Target, peptidyl-prolyl cis-trans isomerase: MSVTLHTDVGDLKIELFCDACPKACENFLALCASDYYSGCVFIRNIKGFIVQTGDPTNTGKNGQSIWGQKFDDEFKETIKHTDRGMVSMANNGPNANASQFFITYAAQPNLDLKYTLFGRVIDGFDALDELEKLPVNPKNYRPHVDKKINGVTIHANPLAT

Starting binder, an 89-residue minibinder: SRERIILLAIREFNKIKKQAKEGNPERYVKKMLKKFGINNKKVRKRKKKLLKKLGKLDRARRGGGRSGEIREVLREIFRLLLEIFRMAQ

Modelled complex:
Amino acid sequence: MSVTLHTDVGDLKIELFCDACPKACENFLALCASDYYSGCVFIRNIKGFIVQTGDPTNTGKNGQSIWGQKFDDEFKETIKHTDRGMVSMANNGPNANASQFFITYAAQPNLDLKYTLFGRVIDGFDALDELEKLPVNPKNYRPHVDKKINGVTIHANPLAT
Amino acid sequence: SRERIILLAIREFNKIKKQAKEGNPERYVKKMLKKFGINNKKVRKRKKKLLKKLGKLDRARRGGGRSGEIREVLREIFRLLLEIFRMAQ
Repeated sequence: MSVTLHTDVGDLKIELFCDACPKACENFLALCASDYYSGCVFIRNIKGFIVQTGDPTNTGKNGQSIWGQKFDDEFKETIKHTDRGMVSMANNGPNANASQFFITYAAQPNLDLKYTLFGRVIDGFDALDELEKLPVNPKNYRPHVDKKINGVTIHANPLAT
Repeated sequence: SRERIILLAIREFNKIKKQAKEGNPERYVKKMLKKFGINNKKVRKRKKKLLKKLGKLDRARRGGGRSGEIREVLREIFRLLLEIFRMAQ
């Protein structure tokens, strides 16, 4: 399965690793389907590192899983942050996943086996480039001009448009 | 399978949202559950909760409800729909 995030800077198409990360992918798909991410701002943007979103309060402190509680990590030795465009759950410690997620700007081996890597960007790298260029507040890395997810399209086939 | 249940829930949720806008979502949900043969005691509690949440969604929309409230109600509706289809397996 795949999704397209329709954002203020263009579309990001994400392939989901549903077999490797069944809980994270179910949560993400369900939150997408329920319009949970519509209006979520890219709240933290660190050039050469990551961009983070998925908190509907847009503070970086909140967000609910589809179950209303934190859920366990899903790590695979064969799935690592090896490239630009890796998509992982954000958390505040082990087994504390909810709704926030991030996308890598480059390989980030320091994140391996610490954050559930549940997908990858397969199209829309020009939109990812535009996110990376955004000027940010140097203290908290929040873009000076908010850019948001406007909606999500879910695809049963990763190659579907 | 897990993916098939999620895709089913997505299709039905989109129809429920359309009915909430233009029709009668409670009537649609009742017909939908009968069509899928989901009318047993296993799901009765979840069905009652789902119908209650549809009423809450209508009241929130009519009262110019806050985006945070509508978002949370929609999340809960989808969760309940997904649970109902799982329990019917």

All structures and effects described here come from computational prediction, and real binding may differ.

## Variant 1

What does F13V+K17R+R71I do to the starting binder, our first working design?

Prediction: The modelled interaction gets much weaker. Originally, binder Phe13 rests against target Ala33 and Ser34, Lys17 forms a salt bridge with target Asp35, and Arg71 hydrogen-bonds to the target backbone at Tyr36 and Ser38. Isoleucine cannot make such bonds, but the variant cannot be placed reliably on the target, and no single substitution can be blamed. All three are dropped.

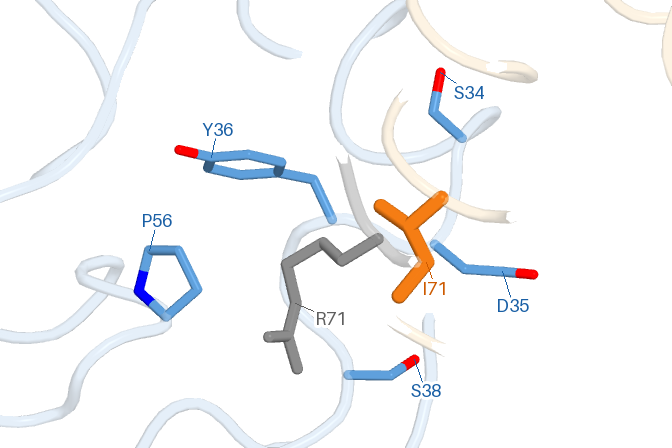
R71I near target Tyr36, Ser38 and Pro56, with the old side chain gray, the new one orange and target residues blue. The close-ups each come from a single predicted structure, whose polar contacts are dashed; the discussion ignores those that don't recur across predictions.

## Variant 2

How does R75Y, in binder helix 4, affect the interface?

Prediction: It is expected to reduce affinity. Arg75 lies against target Leu31, Tyr36 and Gln64 and hydrogen-bonds to the backbone of Ser65 and Ile66. Tyrosine fills much the same site and bonds to Gln64 and Ser65, but loses the bond to Ile66. Arginine's flexible reach and multiple hydrogen-bond donors probably suit this loop better, and Arg75 stays.

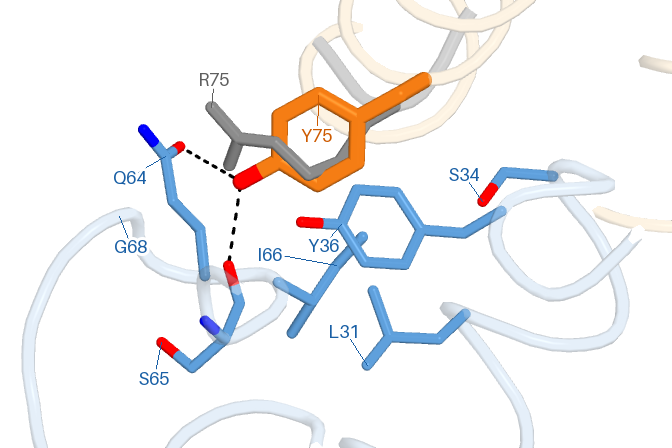
R75Y beside target Leu31, Tyr36, Gln64, Ser65 and Ile66.

## Variant 3

What happens with R75N?

Prediction: Predicted binding is greatly reduced. Asparagine touches only target Ile66, giving up arginine's backbone bonds and its contacts with Leu31, Tyr36 and Gln64. Binder Phe78 also loses touch with target Ser34. Asparagine is polar but apparently too short for the site, so it is not kept.

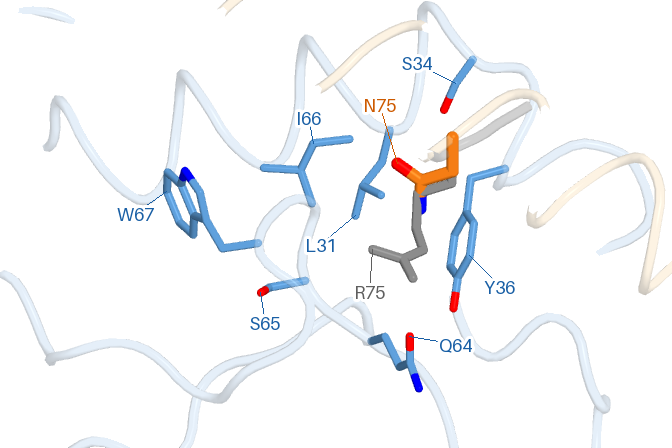
R75N with target Leu31, Tyr36, Gln64, Ser65 and Ile66.

## Variant 4

What is the effect of E3V in binder helix 1?

Prediction: The modelled interaction weakens. Glu3 contacts target Met1, while valine contacts both Met1 and Cys18. The contacts do not explain the decline, and Glu3 remains.

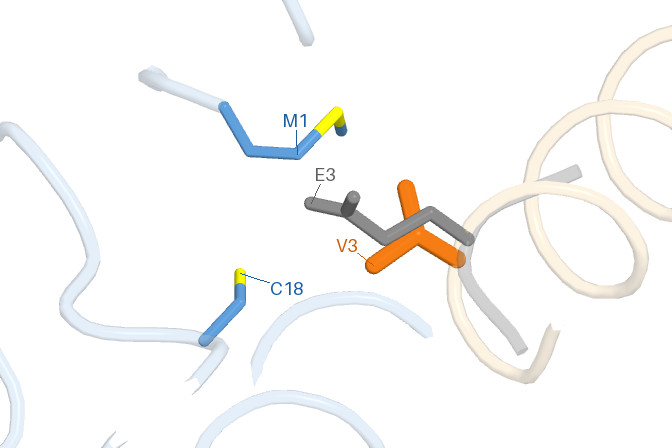
E3V next to target Met1 and Cys18.

## Variant 5

How does E3Q+L7F+E72I fare?

Prediction: A large drop in affinity is expected. Binder Gln3 leaves target Met1 for Cys18 and a hydrogen bond with Asp19, and Phe7 keeps leucine's contacts with Met1 and Ala156. Ile72 loses glutamate's faint touch on the target. Nearby, binder Arg71 loses target Pro56 and its bond to Tyr36, and Arg75 loses Leu31. That disturbance may matter, but its source is not isolated. The set is discarded.

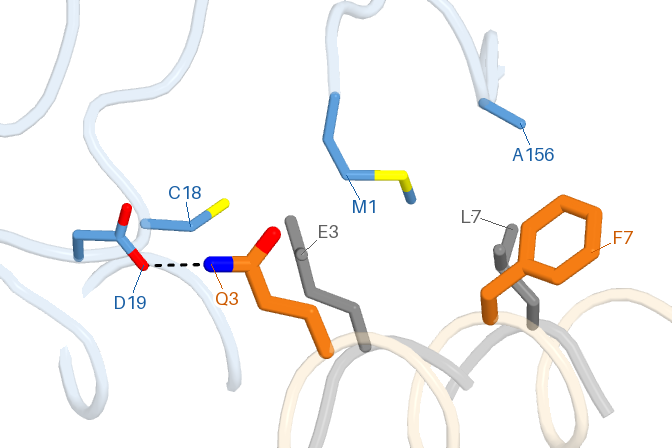
L7F and E3Q among target Met1, Cys18, Asp19 and Ala156.

## Variant 6

What follows from E72A?

Prediction: Predicted binding is reduced. Binder Glu72 only grazes target Tyr36 and Gln64, and alanine makes no lasting contact. Despite new hydrogen bonds elsewhere, binder Arg71 again loses Pro56 and its bond to Tyr36, while Ile10 loses target Ala33. Glu72 may help position its neighbor, and it is retained.

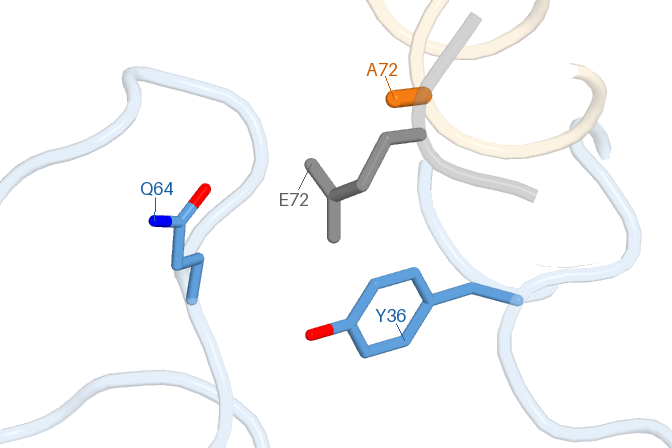
E72A near target Tyr36 and Gln64.

## Variant 7

What does E3Q+L74I+F78R do?

Prediction: The modelled interaction becomes far weaker, with no dependable binding arrangement. In the working design, Glu3 touches target Met1, Leu74 brushes Ser34, and Phe78 covers Ala30, Ala33 and Ser34. A long, charged arginine may suit that alanine-rich patch poorly, though the substitutions cannot be judged separately. None is kept.

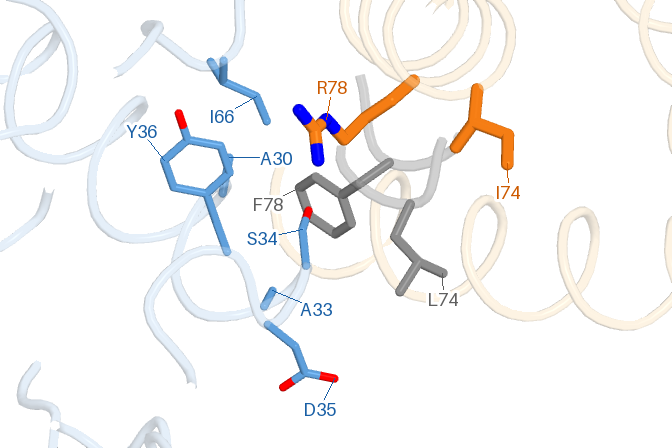
F78R and L74I facing target Ala30, Ala33, Ser34 and Asp35.

## Variant 8

How does the interface respond to F78V?

Prediction: It is expected to enhance affinity greatly. Valine keeps phenylalanine's contacts with target Ala30 and Ser34 and exchanges Ala33 for Ile66. The gain comes even though binder Arg71 loses its backbone bonds and Glu3 now sits near the like-charged target Asp19. A compact nonpolar side chain plausibly lets helix 4 settle against the target helix more comfortably than a bulky ring does. This variant becomes the working design.

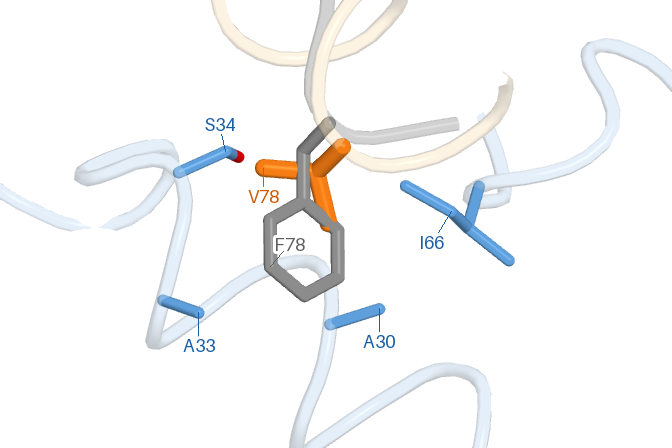
F78V with target Ala30, Ala33, Ser34 and Ile66.

## Variant 9

With Val78 in place, what comes of E3Y+I6M+L82F?

Prediction: Predicted binding falls sharply. Binder Tyr3 keeps target Cys18 but loses Met1, Met6 matches isoleucine's contacts with Glu26 and Leu29, and Phe82 presses against Glu26 and Ala30, which leucine only skimmed. Added bulk might crowd the target helix, but the contacts show no clear cause. The working design is unchanged.

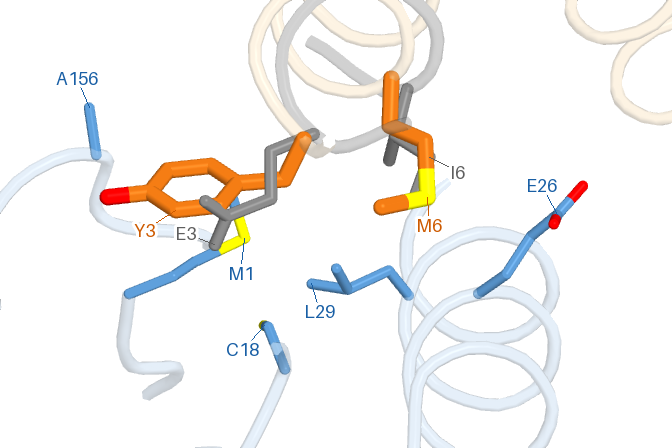
E3Y and I6M near target Met1, Cys18, Glu26 and Leu29.

## Variant 10

What is the result of R71L?

Prediction: The modelled interaction gets weaker. Even without its backbone bonds, binder Arg71 lies against target Tyr36 and Pro56. Leucine makes only glancing contact with these and with Ser34 and Asp35. Arginine's length seems to matter here, and it stays.

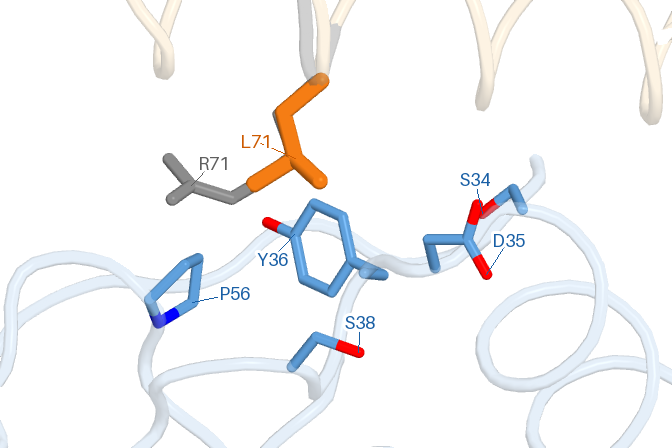
R71L beside target Ser34, Asp35, Tyr36 and Pro56.

## Variant 11

What does E3I change?

Prediction: Predicted binding is essentially unchanged. Isoleucine removes the negative charge near target Asp19 and keeps the Cys18 contact, but loses Met1. Either these effects offset each other or both are minor. The substitution is not adopted.

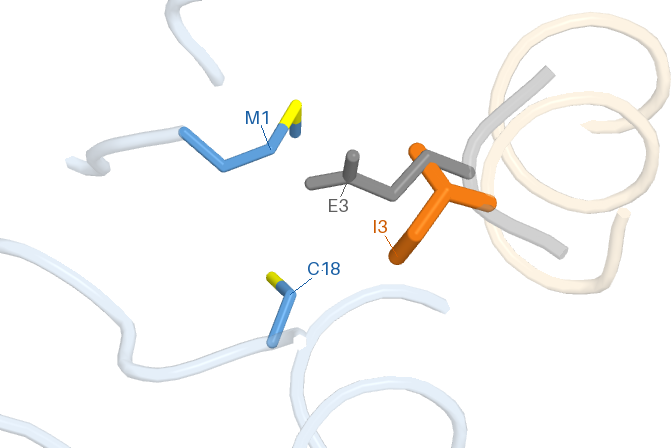
E3I next to target Met1 and Cys18.

## Variant 12

How does F13Y+E72I+L74F compare with the working design?

Prediction: It is expected to reduce affinity substantially. Binder Tyr13 keeps target Ala33 but loses Ser34, Ile72 makes no stable contact, and Phe74 only brushes Ser34. Binder Arg75 loses its backbone bonds to target Ser65 and Ile66, and Arg71 loses Pro56. Every replacement of Glu72 so far has disturbed Arg71, although either companion substitution could contribute here. All are left behind.

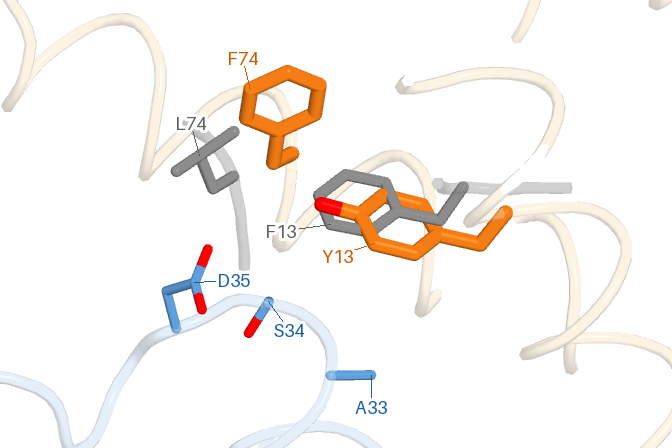
F13Y and L74F by target Ala33, Ser34 and Asp35.

## Variant 13

What happens with I10Y?

Prediction: The modelled interaction is about as strong as before. Tyrosine sits against target Ala33 and Ile154, as isoleucine does, so the site seems to have room for a ring. Binder Arg71 regains its backbone bonds and Val78 shifts from target Ile66 to Ala33, without net benefit. Ile10 remains in the working design.

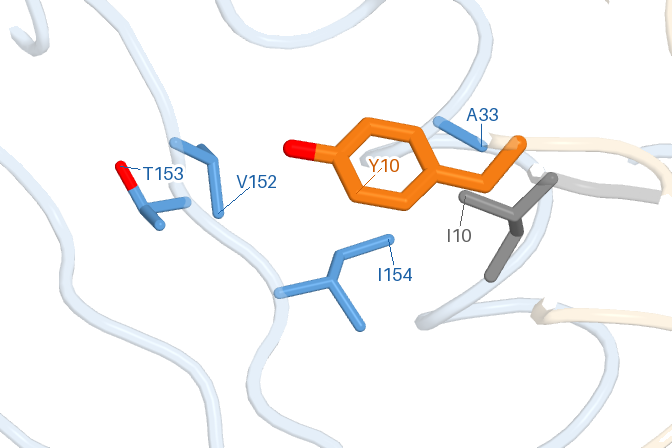
I10Y with target Ala33, Val152, Thr153 and Ile154.

## Variant 14

What effect does E3F have?

Prediction: No real change in affinity is expected. Phenylalanine gives up target Met1 and spreads across Cys18, Pro22, Cys25 and Leu29. Broader nonpolar contact does not by itself ensure a predicted gain, and Glu3 stays.

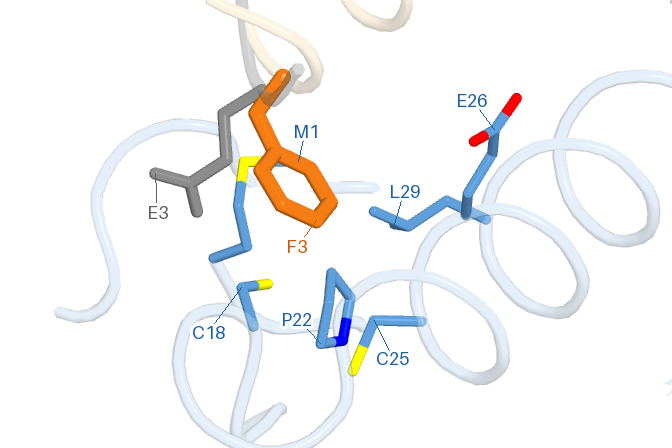
E3F among target Met1, Cys18, Pro22, Cys25 and Leu29.

## Variant 15

How does R79L fare?

Prediction: Predicted binding holds steady. In the working design, Arg79 rests against target Ile66 and Trp67, no longer making the starting binder's bond to the Trp67 backbone. Leucine touches the same pair, suggesting that nonpolar contact matters more here than charge. It is not carried forward.

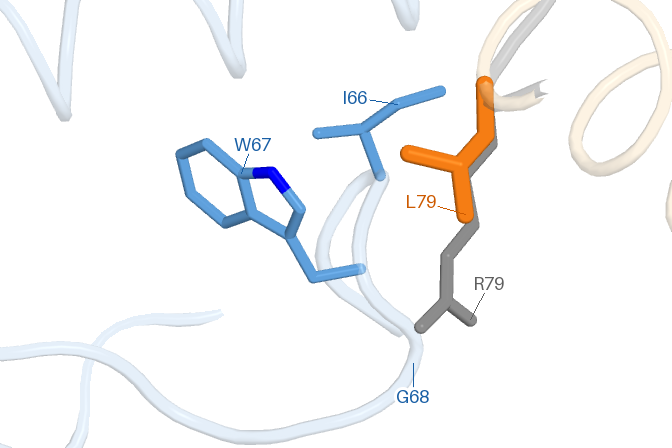
R79L beside target Ile66, Trp67 and Gly68.

## Variant 16

What does E3I+I16L+R79Y do?

Prediction: The modelled interaction stays about the same. Binder Ile3 touches target Met1 and Cys18, as glutamate does, and position 16 has no lasting target contact before or after. Tyr79 takes over arginine's contacts with Ile66 and Trp67. Much the same surface is covered, and the working design stands.

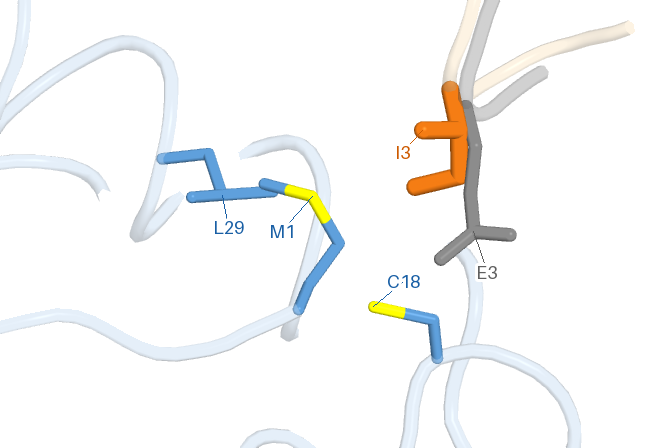
E3I near target Met1, Cys18 and Leu29.

## Variant 17

What is the outcome of I10Y+L74K+R79Y?

Prediction: Predicted binding is improved. Where binder Leu74 only skimmed target Ser34 and Asp35, lysine lies against Ser34 and forms a salt bridge with Asp35. Tyr10 keeps Ala33 and Ile154 and adds a hydrogen bond to the Ile154 backbone, while Tyr79 keeps Ile66 and Trp67. Binder Arg71 recovers its backbone bonds, Val78 trades target Ile66 for Ala33, and Phe13 loses Ala33.

I10Y was neutral alone, as was the variant containing R79Y, so the salt bridge is a plausible source of the gain. However, L74K is never tested alone, and the substitutions may cooperate. All three join the working design.

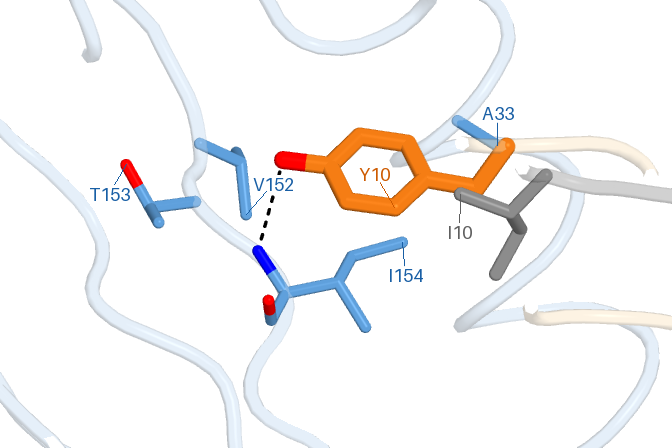
I10Y alongside target Ala33, Val152, Thr153 and Ile154.

## The resulting design

The best design overall is variant 17, which differs from the start by I10Y+L74K+F78V+R79Y. Its interface is modelled with confidence, and its predicted binding is far stronger than the starting binder's.

Final sequence: SRERIILLAYREFNKIKKQAKEGNPERYVKKMLKKFGINNKKVRKRKKKLLKKLGKLDRARRGGGRSGEIREVKREIVYLLLEIFRMAQ

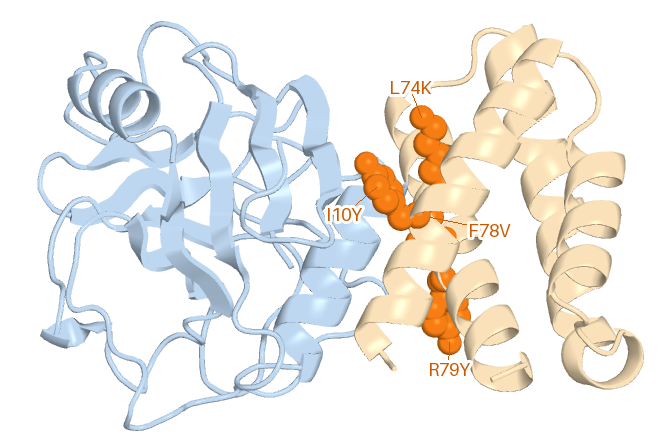
The whole final complex, with the target pale blue, the binder pale orange and side chains that differ from the start as orange spheres.

## What the target wants

The predictions favor a binder whose helices 1 and 4 cover the target helix from Glu26 to Ser34 and reach the adjoining loops. The clearest preference is for compact, nonpolar valine over phenylalanine at binder position 78, facing target Ala30, Ala33 and Ser34. Arginine is favored at 75, where it bonds to the target backbone at Ser65 and Ile66, and at 71, where it reaches Tyr36 and Pro56. Glu72 appears worth keeping despite its minimal contact.

Positive side chains meet the target's acidic residues: binder Lys17 and Lys74 pair with Asp35, and Arg2 and Arg86 with Glu26, though none is tested in isolation. Binder Ile6, Leu7 and Phe13 supply nonpolar contact along helix 1. Position 10 accepts isoleucine or tyrosine against target Ala33 and Ile154, and position 79 accepts arginine, leucine or tyrosine against Ile66 and Trp67. No substitution tried at position 3 brings a predicted gain.

The predictions argue against shorter or uncharged replacements for Arg71 and Arg75, against replacing Glu72 with a nonpolar residue, and against bulk at position 78.